Editing a nanobody against a SnoaL-like domain protein

The target is a SnoaL-like domain-containing protein from Frankiaceae.

Target sequence: MSSVQDVTARDWPDENDILQGFRLIDDRLVGDSESFALRALRERLAGELFGDAERVEPTLGSSFNLVTQAGDATTTTGRETLLQGFRRQAAAKGGVMMWIHFEDLVVEGDSIAGQGTLNTMMTGSLAARAGRSDVAPEDLCLTTVPVAFFIRSAAGVMTSEVLYMNVEASSSSVRRNGTMPDPARFLALVDRRDSTV

Starting nanobody (both chains are numbered sequentially, without an antibody scheme): QVQLVESGGGLVQPGGSLRLSCVDSRSVRNYFVMNWYRQAPGKERELVAALIGRRNTNYADSVKGRFTISRDNAKNTVYLQMRDLKPEDTAVYYCNLYLNPYGGDEPWGQGTQVTVSS

The two are predicted to dock like this:
Amino acid sequence: MSSVQDVTARDWPDENDILQGFRLIDDRLVGDSESFALRALRERLAGELFGDAERVEPTLGSSFNLVTQAGDATTTTGRETLLQGFRRQAAAKGGVMMWIHFEDLVVEGDSIAGQGTLNTMMTGSLAARAGRSDVAPEDLCLTTVPVAFFIRSAAGVMTSEVLYMNVEASSSSVRRNGTMPDPARFLALVDRRDSTV
Amino acid sequence: QVQLVESGGGLVQPGGSLRLSCVDSRSVRNYFVMNWYRQAPGKERELVAALIGRRNTNYADSVKGRFTISRDNAKNTVYLQMRDLKPEDTAVYYCNLYLNPYGGDEPWGQGTQVTVSS
Repeated sequence: MSSVQDVTARDWPDENDILQGFRLIDDRLVGDSESFALRALRERLAGELFGDAERVEPTLGSSFNLVTQAGDATTTTGRETLLQGFRRQAAAKGGVMMWIHFEDLVVEGDSIAGQGTLNTMMTGSLAARAGRSDVAPEDLCLTTVPVAFFIRSAAGVMTSEVLYMNVEASSSSVRRNGTMPDPARFLALVDRRDSTV
Repeated sequence: QVQLVESGGGLVQPGGSLRLSCVDSRSVRNYFVMNWYRQAPGKERELVAALIGRRNTNYADSVKGRFTISRDNAKNTVYLQMRDLKPEDTAVYYCNLYLNPYGGDEPWGQGTQVTVSS
């Protein structure tokens, strides 16, 4: 596969594309300013960007489980396993970024349903060290997977999540000579909440 | 309880080859992360190879260029092709398959023994 054709495509995310989910949540909080579910989701997603397990941990109840389903198979990811996953992401020191682009977001009380894409961007140096011969260290790789999820919360923390991922519809692309967003600068944009009332 | 069966191990001389198989009896072909781990006597279990999504592979430094992870969705099988085997590759090999990028808590299977000796 060659992704040279995609380096200038409109499909490569810019900062606004990555911030889309946070803006959507902030807009919904204007209409439901006391939604602990939305606040927990926002903090969960902020921590997920660069694998900040310490930021994710307070959003999770002590018995939190994520259950991913496909047909008759499941993967159950407990609280500690999820946090270790984020610690592995953080070990890349900004070289792996993960976010949700929302197509739909529905909130009813302590329950959230969402759909869209789960996006993972990584440096070419990480991909090349992992054995990809089609990627130079100065490139960026992006993987996008359609997802749907359902989250229950209580008392300001997430208590359960069900996740569906359509891996067969996933896409991958390479941006030649790309630059990862700087973690500190990007998180400052996330934390500023410019659209919040 | 265990839905994955590892096979294909055996005794082989240095420089030899083996292909390990991880068969899932369930109907699902939509795994996001497919891993092979190994555990040598007296050592911790270590990740050997991963296939993430459709194309993103990751290998331990000690096996790069010698091992290849792949899948056959029609047979619901994940493979680890091992070439140029060395005595330090001796271990029990385990697979696990996850439907998400975060990992899972399912118990390990029995694994398949690979022994490399002259």

All structures and outcomes here are computed rather than measured, and may not reflect real binding.

Design 1. If R26→L + Y102→N goes ahead, the parent, here the starting nanobody, is predicted to be by far the better binder. R26 in CDR1 lies against target D72 and A73. Y102 in CDR3 hydrogen-bonds to target E48 and sets its ring among target L66, L82, F86 and M98. The edited nanobody cannot be placed reliably on the target. Asparagine is too small and polar to fill that hydrophobic pocket, a likely cause, although leucine also removes a positive charge near target D72.

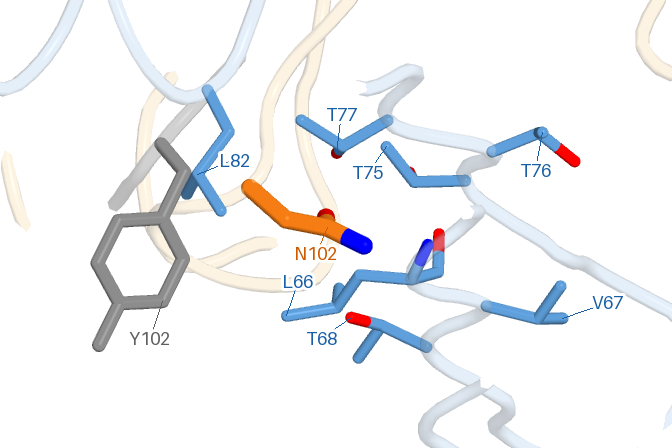
Y102→N near target L66, T68, T77 and L82, with the old side chain gray, the new one orange and target residues blue. Throughout, dashed lines are the polar contacts of just the one model drawn; only those that persist from model to model count as bonds in the text.

Design 2. With R55→D + G103→E, predicted binding weakens sharply. R55 in CDR2 only grazes target R132, while the backbone of G103 in CDR3 hydrogen-bonds to target T77. No convincing complex emerges after the edits. Glycine permits close approaches and unusual backbone angles, so glutamate may crowd the target or distort the loop. The charge reversal at position 55 could also contribute.

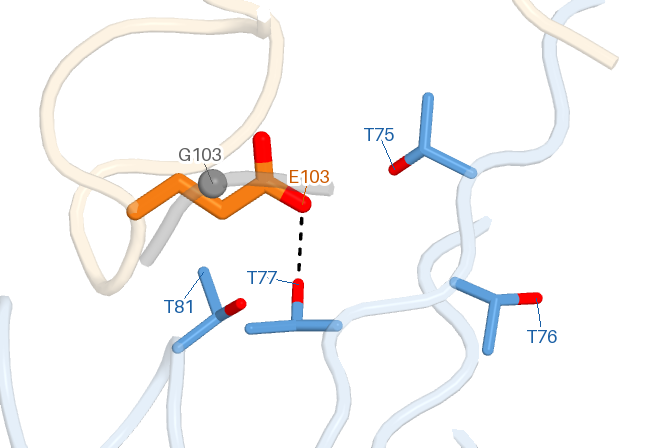
G103→E beside target T75, T76, T77 and T81.

Design 3. If N58→L + E106→K is introduced, the predicted verdict for binding is impairment. In CDR2, position 58 trades contact with target A130 for packing against target M122, L126 and A127, a reasonable setting for leucine. In CDR3, E106 hydrogen-bonds to the backbone of target T76, whereas lysine finds no lasting partner. CDR1 also rearranges: R26 and V28 lose packing, while R29 and N30 gain contacts. The lost bond and this shift may outweigh the new hydrophobic packing.

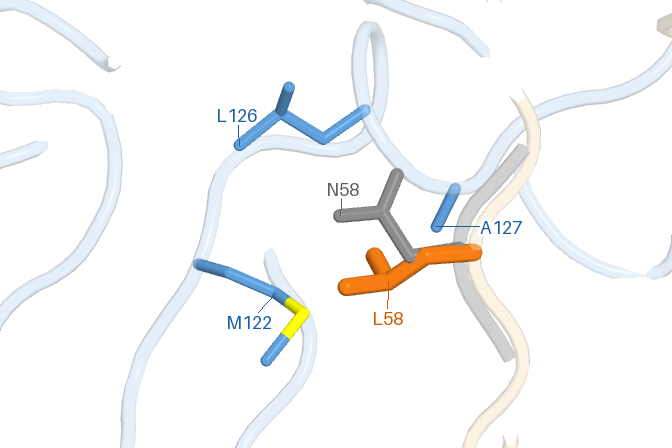
N58→L with target M122, L126 and A127.

Design 4. If Y102→I + G103→Q goes ahead, the parent is expected to remain much the stronger binder. The model finds no dependable placement for this design. Isoleucine is hydrophobic, but it lacks tyrosine's reach, its flat ring and the hydroxyl that bonds to target E48. Glutamine adds bulk where glycine brings the backbone up to target T77. Either edit could explain the loss.

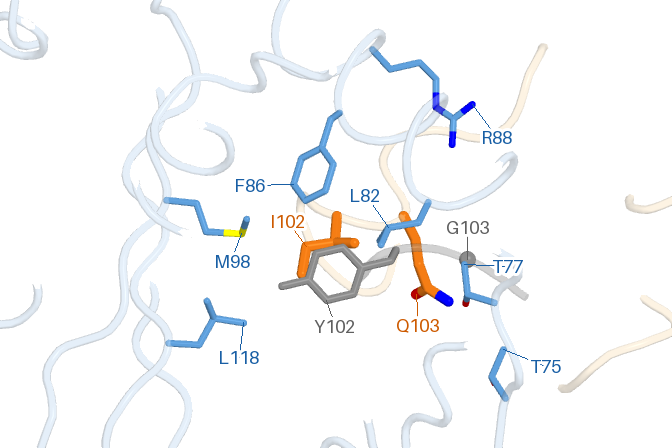
Y102→I + G103→Q with target T77, L82, F86 and M98.

Design 5. With R29→L + P101→G, modelled binding falls steeply. R29 in CDR1 has only a glancing contact with target E168, while P101 in CDR3 rests on target L118 and M165. The new binding arrangement is uncertain. Glycine removes both that packing and proline's restraint on the backbone, which may leave the loop holding Y102 too flexible. The effect of the leucine cannot be separated from this.

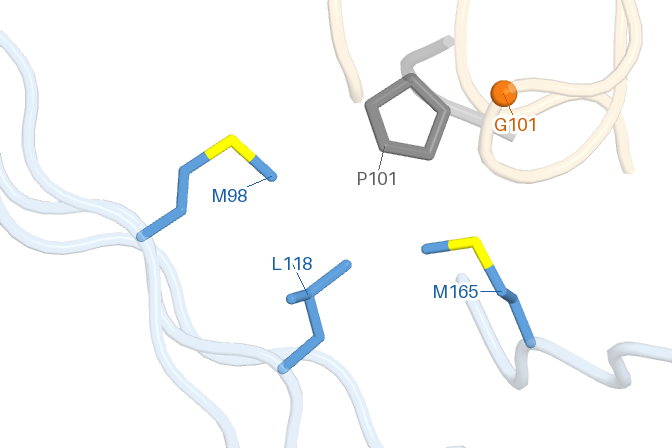
P101→G facing target M98, L118 and M165.

Design 6. If T57→M + L99→R is introduced, the predicted verdict is severe impairment. T57 in CDR2 merely brushes target A130. L99 in CDR3 lies across target T68 to A70 and A73 to T75, and its backbone hydrogen-bonds to target T75. The design has no well-defined fit. A long, charged arginine is probably hard to accommodate against these mostly small, uncharged residues, though the methionine is not tested alone.

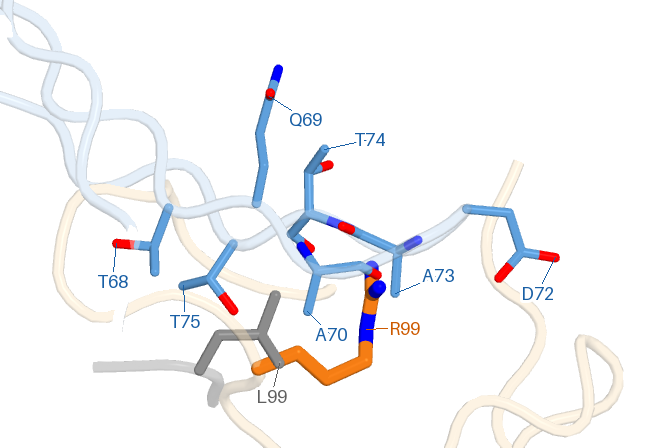
L99→R with target T68, A70, A73 and T75.

Design 7. If N58→S + P101→Q goes ahead, the parent is predicted to be roughly matched as a binder. Serine loosens the contact with target A130. Glutamine only skims target M98, L118 and M165, where proline packs against the last two. Meanwhile the backbone of Y102 gains a hydrogen bond to target R88, which may compensate. Proline is thus replaceable in this setting, and if glycine is the problem in design 5, flexibility or the complete absence of a side chain may be the reason.

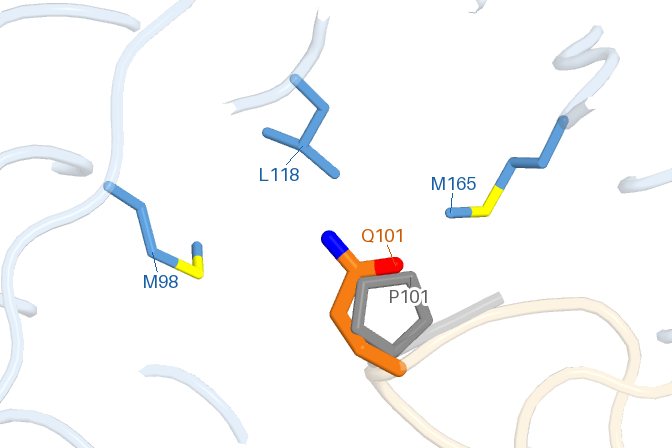
P101→Q facing target M98, L118 and M165.

Design 8. With S27→G + D105→R, predicted binding weakens greatly. S27 in CDR1 lies lightly against target D72. D105 in CDR3 pairs backbone to backbone with target T76, and also hydrogen-bonds to target T81 and the backbone of target G78. The edited chain gives no trustworthy complex. A short carboxylate suits such hydrogen-bond donors, while arginine is much longer and is itself a donor. That mismatch is a plausible cause, alongside any added flexibility in CDR1.

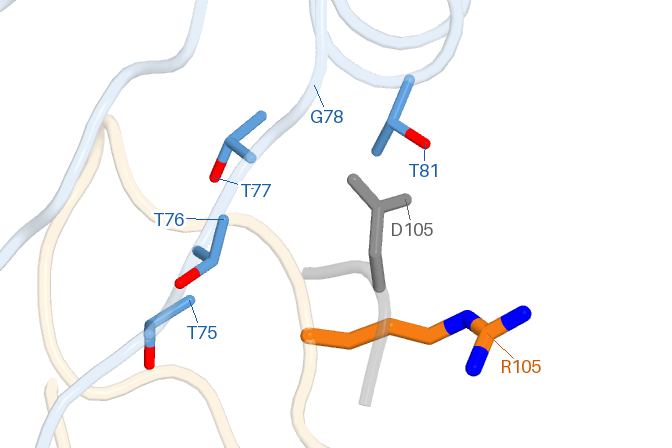
D105→R with target T76, G78 and T81.

Design 9. If Y31→T + L99→I is introduced, the expected verdict is heavy impairment. Y31 in CDR1 makes only faint contact with target A73 and V167, and L99 covers the target strands around T68 and T75. The model cannot settle on an arrangement for the design. Isoleucine branches right next to the backbone, so it may obstruct the close approach to target T75. Alternatively, the tyrosine may support CDR1 in ways its target contacts do not reveal.

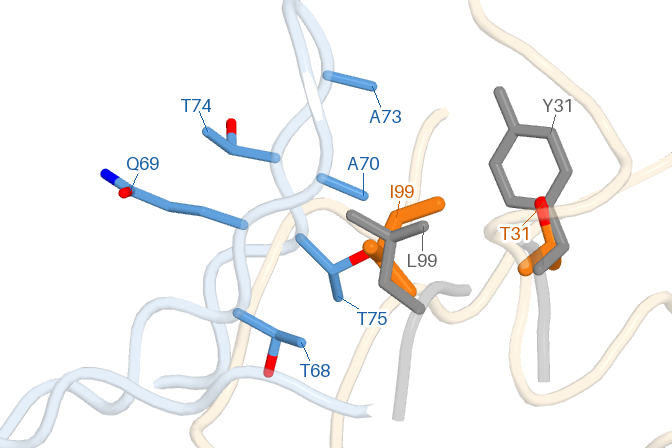
Y31→T + L99→I with target T68, A70, A73 and T75.

Design 10. If R26→K + F32→Y goes ahead, the parent is predicted to be the better binder by a wide margin. R26 meets target D72 and A73, and F32, also in CDR1, packs against target M165 and V167. Although both edits are conservative, no reliable complex is obtained. Tyrosine may push a hydroxyl into a nonpolar patch, and lysine keeps the charge but loses arginine's broad, flat end group. The contacts do not tell us which matters.

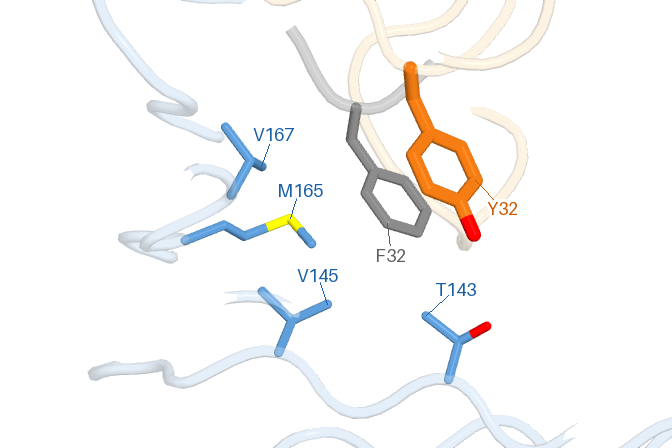
F32→Y with target T143, V145, M165 and V167.

Design 11. With R54→F + D105→E, computed binding drops sharply. R54 in CDR2 sits loosely by target V167, E168 and S170, so phenylalanine removes a positive charge near an acidic residue. Glutamate keeps the charge of D105 but adds a carbon, perhaps overshooting target G78 and T81. The design's placement is unresolved. Together with design 8, this suggests that length matters at position 105, although neither design isolates it.

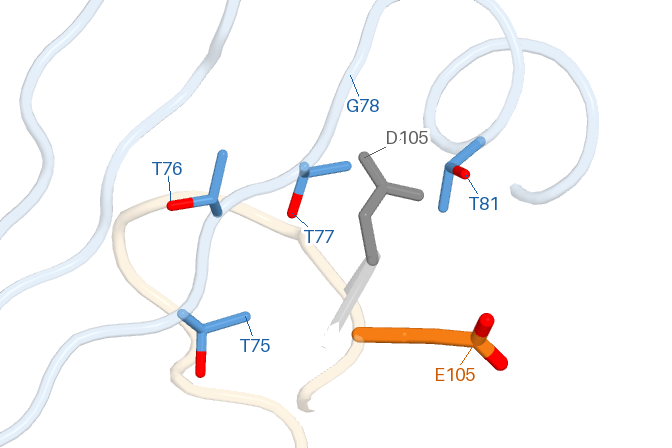
D105→E with target T76, G78 and T81.

Design 12. If R55→G + N56→L is introduced, the predicted verdict is improvement. Both old CDR2 residues only graze target R132. Leucine now packs against target A127 and C141, while glycine lies loosely near the target's N-terminus. In CDR1, R29 gains a salt bridge to target E168 and R26 a hydrogen bond to the backbone of target T74, while V28 loses its packing and N30 its bond to target M165. The new hydrophobic contact probably helps, as may removing an arginine near another arginine. This design becomes the parent.

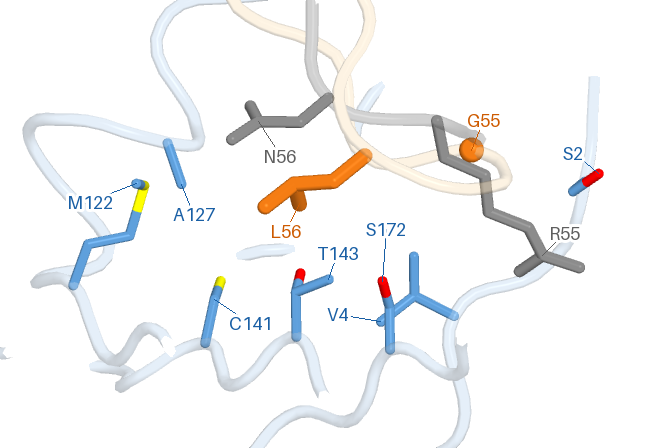
R55→G + N56→L with target S2, V4, M122, A127 and C141.

Design 13. If N58→M + Y59→G goes ahead, the parent is predicted to be outperformed. Position 58 gives up a hydrogen bond to the backbone of target L126 and packs against target M122 instead. Position 59 remains in light contact, now with target L126 and R129 as well as A130. S27 loses a backbone bond to target D72. Methionine plausibly extends the hydrophobic contact begun by L56, but leucine reaches this patch in design 3 without a net gain, so the accompanying edits may matter too. Both edits are carried forward.

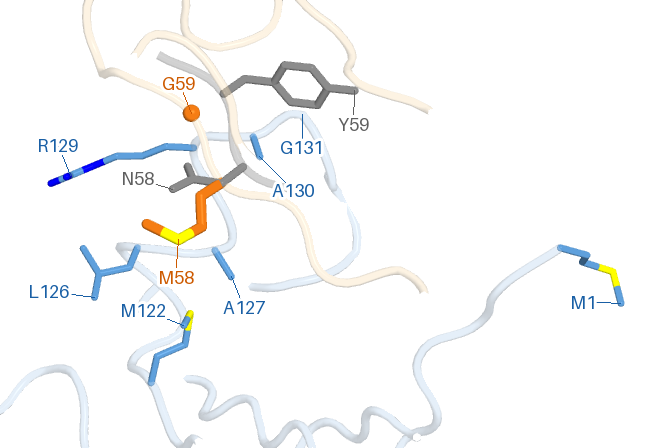
N58→M + Y59→G with target M122, L126, R129 and A130.

Design 14. With L99→A + G104→S, predicted binding improves. Alanine keeps the packing on target T68, gives up that on A73, T74 and T75, and restores a backbone hydrogen bond to target T75 that the parent lacks. Serine, like the glycine it replaces in CDR3, only skims target T75 to T77 and T81. In CDR1, R26 and S27 regain contacts with target D72 and Y31 settles on target A73, while N30 and E106 each lose a hydrogen bond. A smaller residue at 99 may let the binder sit closer, consistent with the arginine and isoleucine results, though serine could share the credit. This is the new parent.

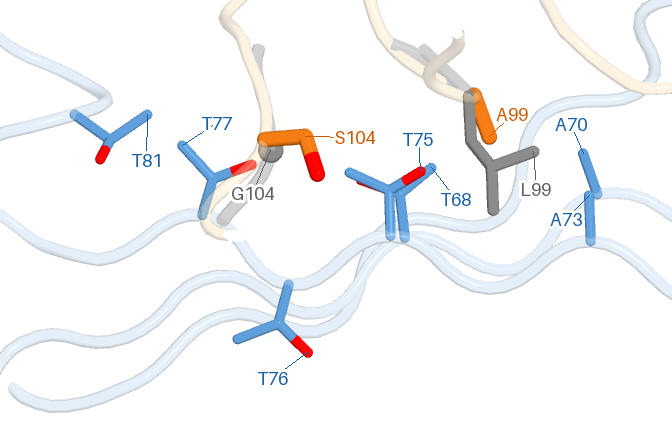
L99→A + G104→S with target T68, A73, T75 and T77.

Design 15. If G55→S + Y102→W is introduced, the predicted verdict is essentially no change. Serine adds a hydrogen bond to target S3. Tryptophan loses the bond to target E48, but keeps the contacts with target L66, L82, F86, M98 and R88 and also reaches target G85 and L163. P101 loses its packing on target M165. Gains and losses appear to balance, suggesting that the pocket accepts either large aromatic ring. The parent is retained.

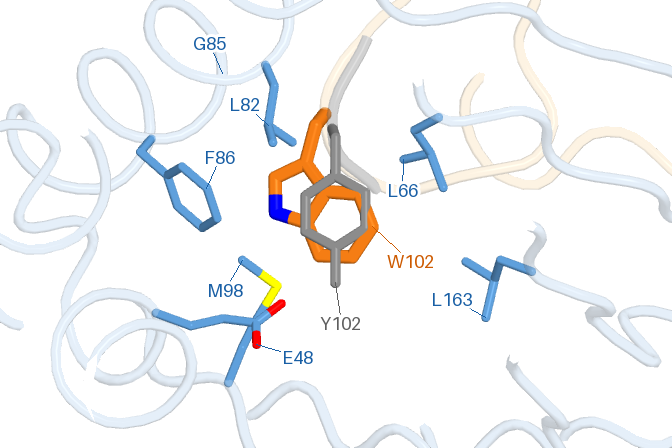
Y102→W with target E48, L66, L82, F86, M98 and L163.

Design 16. If R29→L + T57→R goes ahead, the parent is expected to be the better binder. Leucine still touches target E168 but cannot form the salt bridge. Arginine at 57 turns a light contact with target A130 into packing, yet brings a positive charge close to target R132. R26 and S27 also lose their contacts with target D72, and R26 its bond to target T74. Both edits look electrostatically unfavorable, and neither is kept.

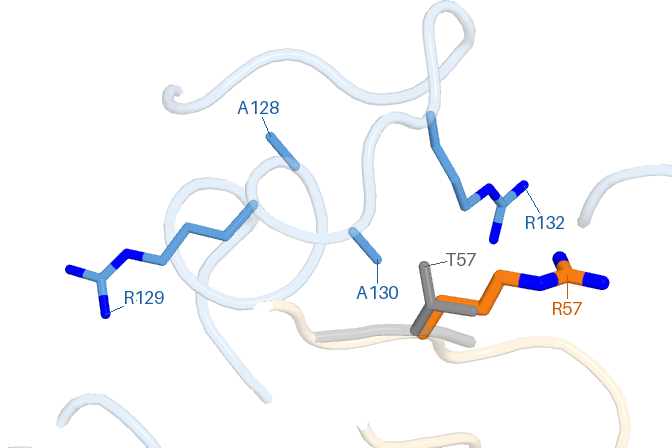
T57→R with target A128, R129, A130 and R132.

The best overall is design 14, which carries R55→G + N56→L + N58→M + Y59→G + L99→A + G104→S. It has a confidently modelled interface and is predicted to bind far better than the starting nanobody.

Final sequence: QVQLVESGGGLVQPGGSLRLSCVDSRSVRNYFVMNWYRQAPGKERELVAALIGRGLTMGADSVKGRFTISRDNAKNTVYLQMRDLKPEDTAVYYCNLYANPYGSDEPWGQGTQVTVSS

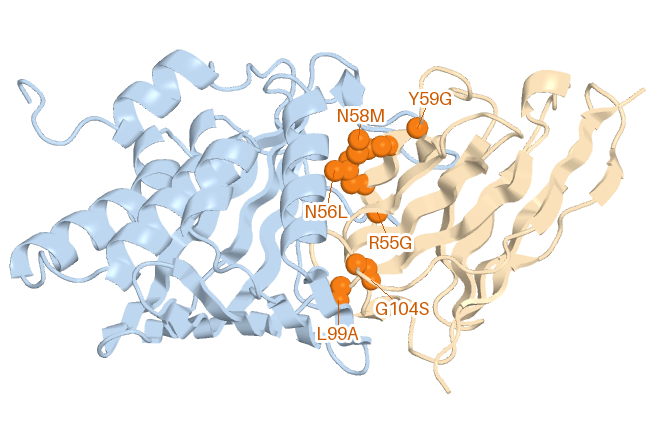
The whole final complex, with the target pale blue, the binder pale orange and side chains that differ from the start as orange spheres.

What does this target want from a binder? Because the edits come in pairs, preferences at single positions are inferences. In CDR3, the predictions favor tyrosine or tryptophan at 102 for the pocket formed by target L66, L82, F86 and M98. They favor alanine at 99, glycine at 103 and aspartate at 105 along target T75 to T81, with N100 bonding to target T68 and T77. Position 101 accepts proline or glutamine.

In CDR2, the predictions favor hydrophobic L56 and M58 against target M122, L126 and C141, with a small residue at 55. In CDR1, they favor keeping R26 and S27 by target D72, R29 opposite target E168, and F32 on the patch around target M165 and V167. They argue against smaller, nonaromatic residues at 102, arginine or isoleucine at 99, glycine at 101, long side chains at 103 or 105, and positive charge near target R132.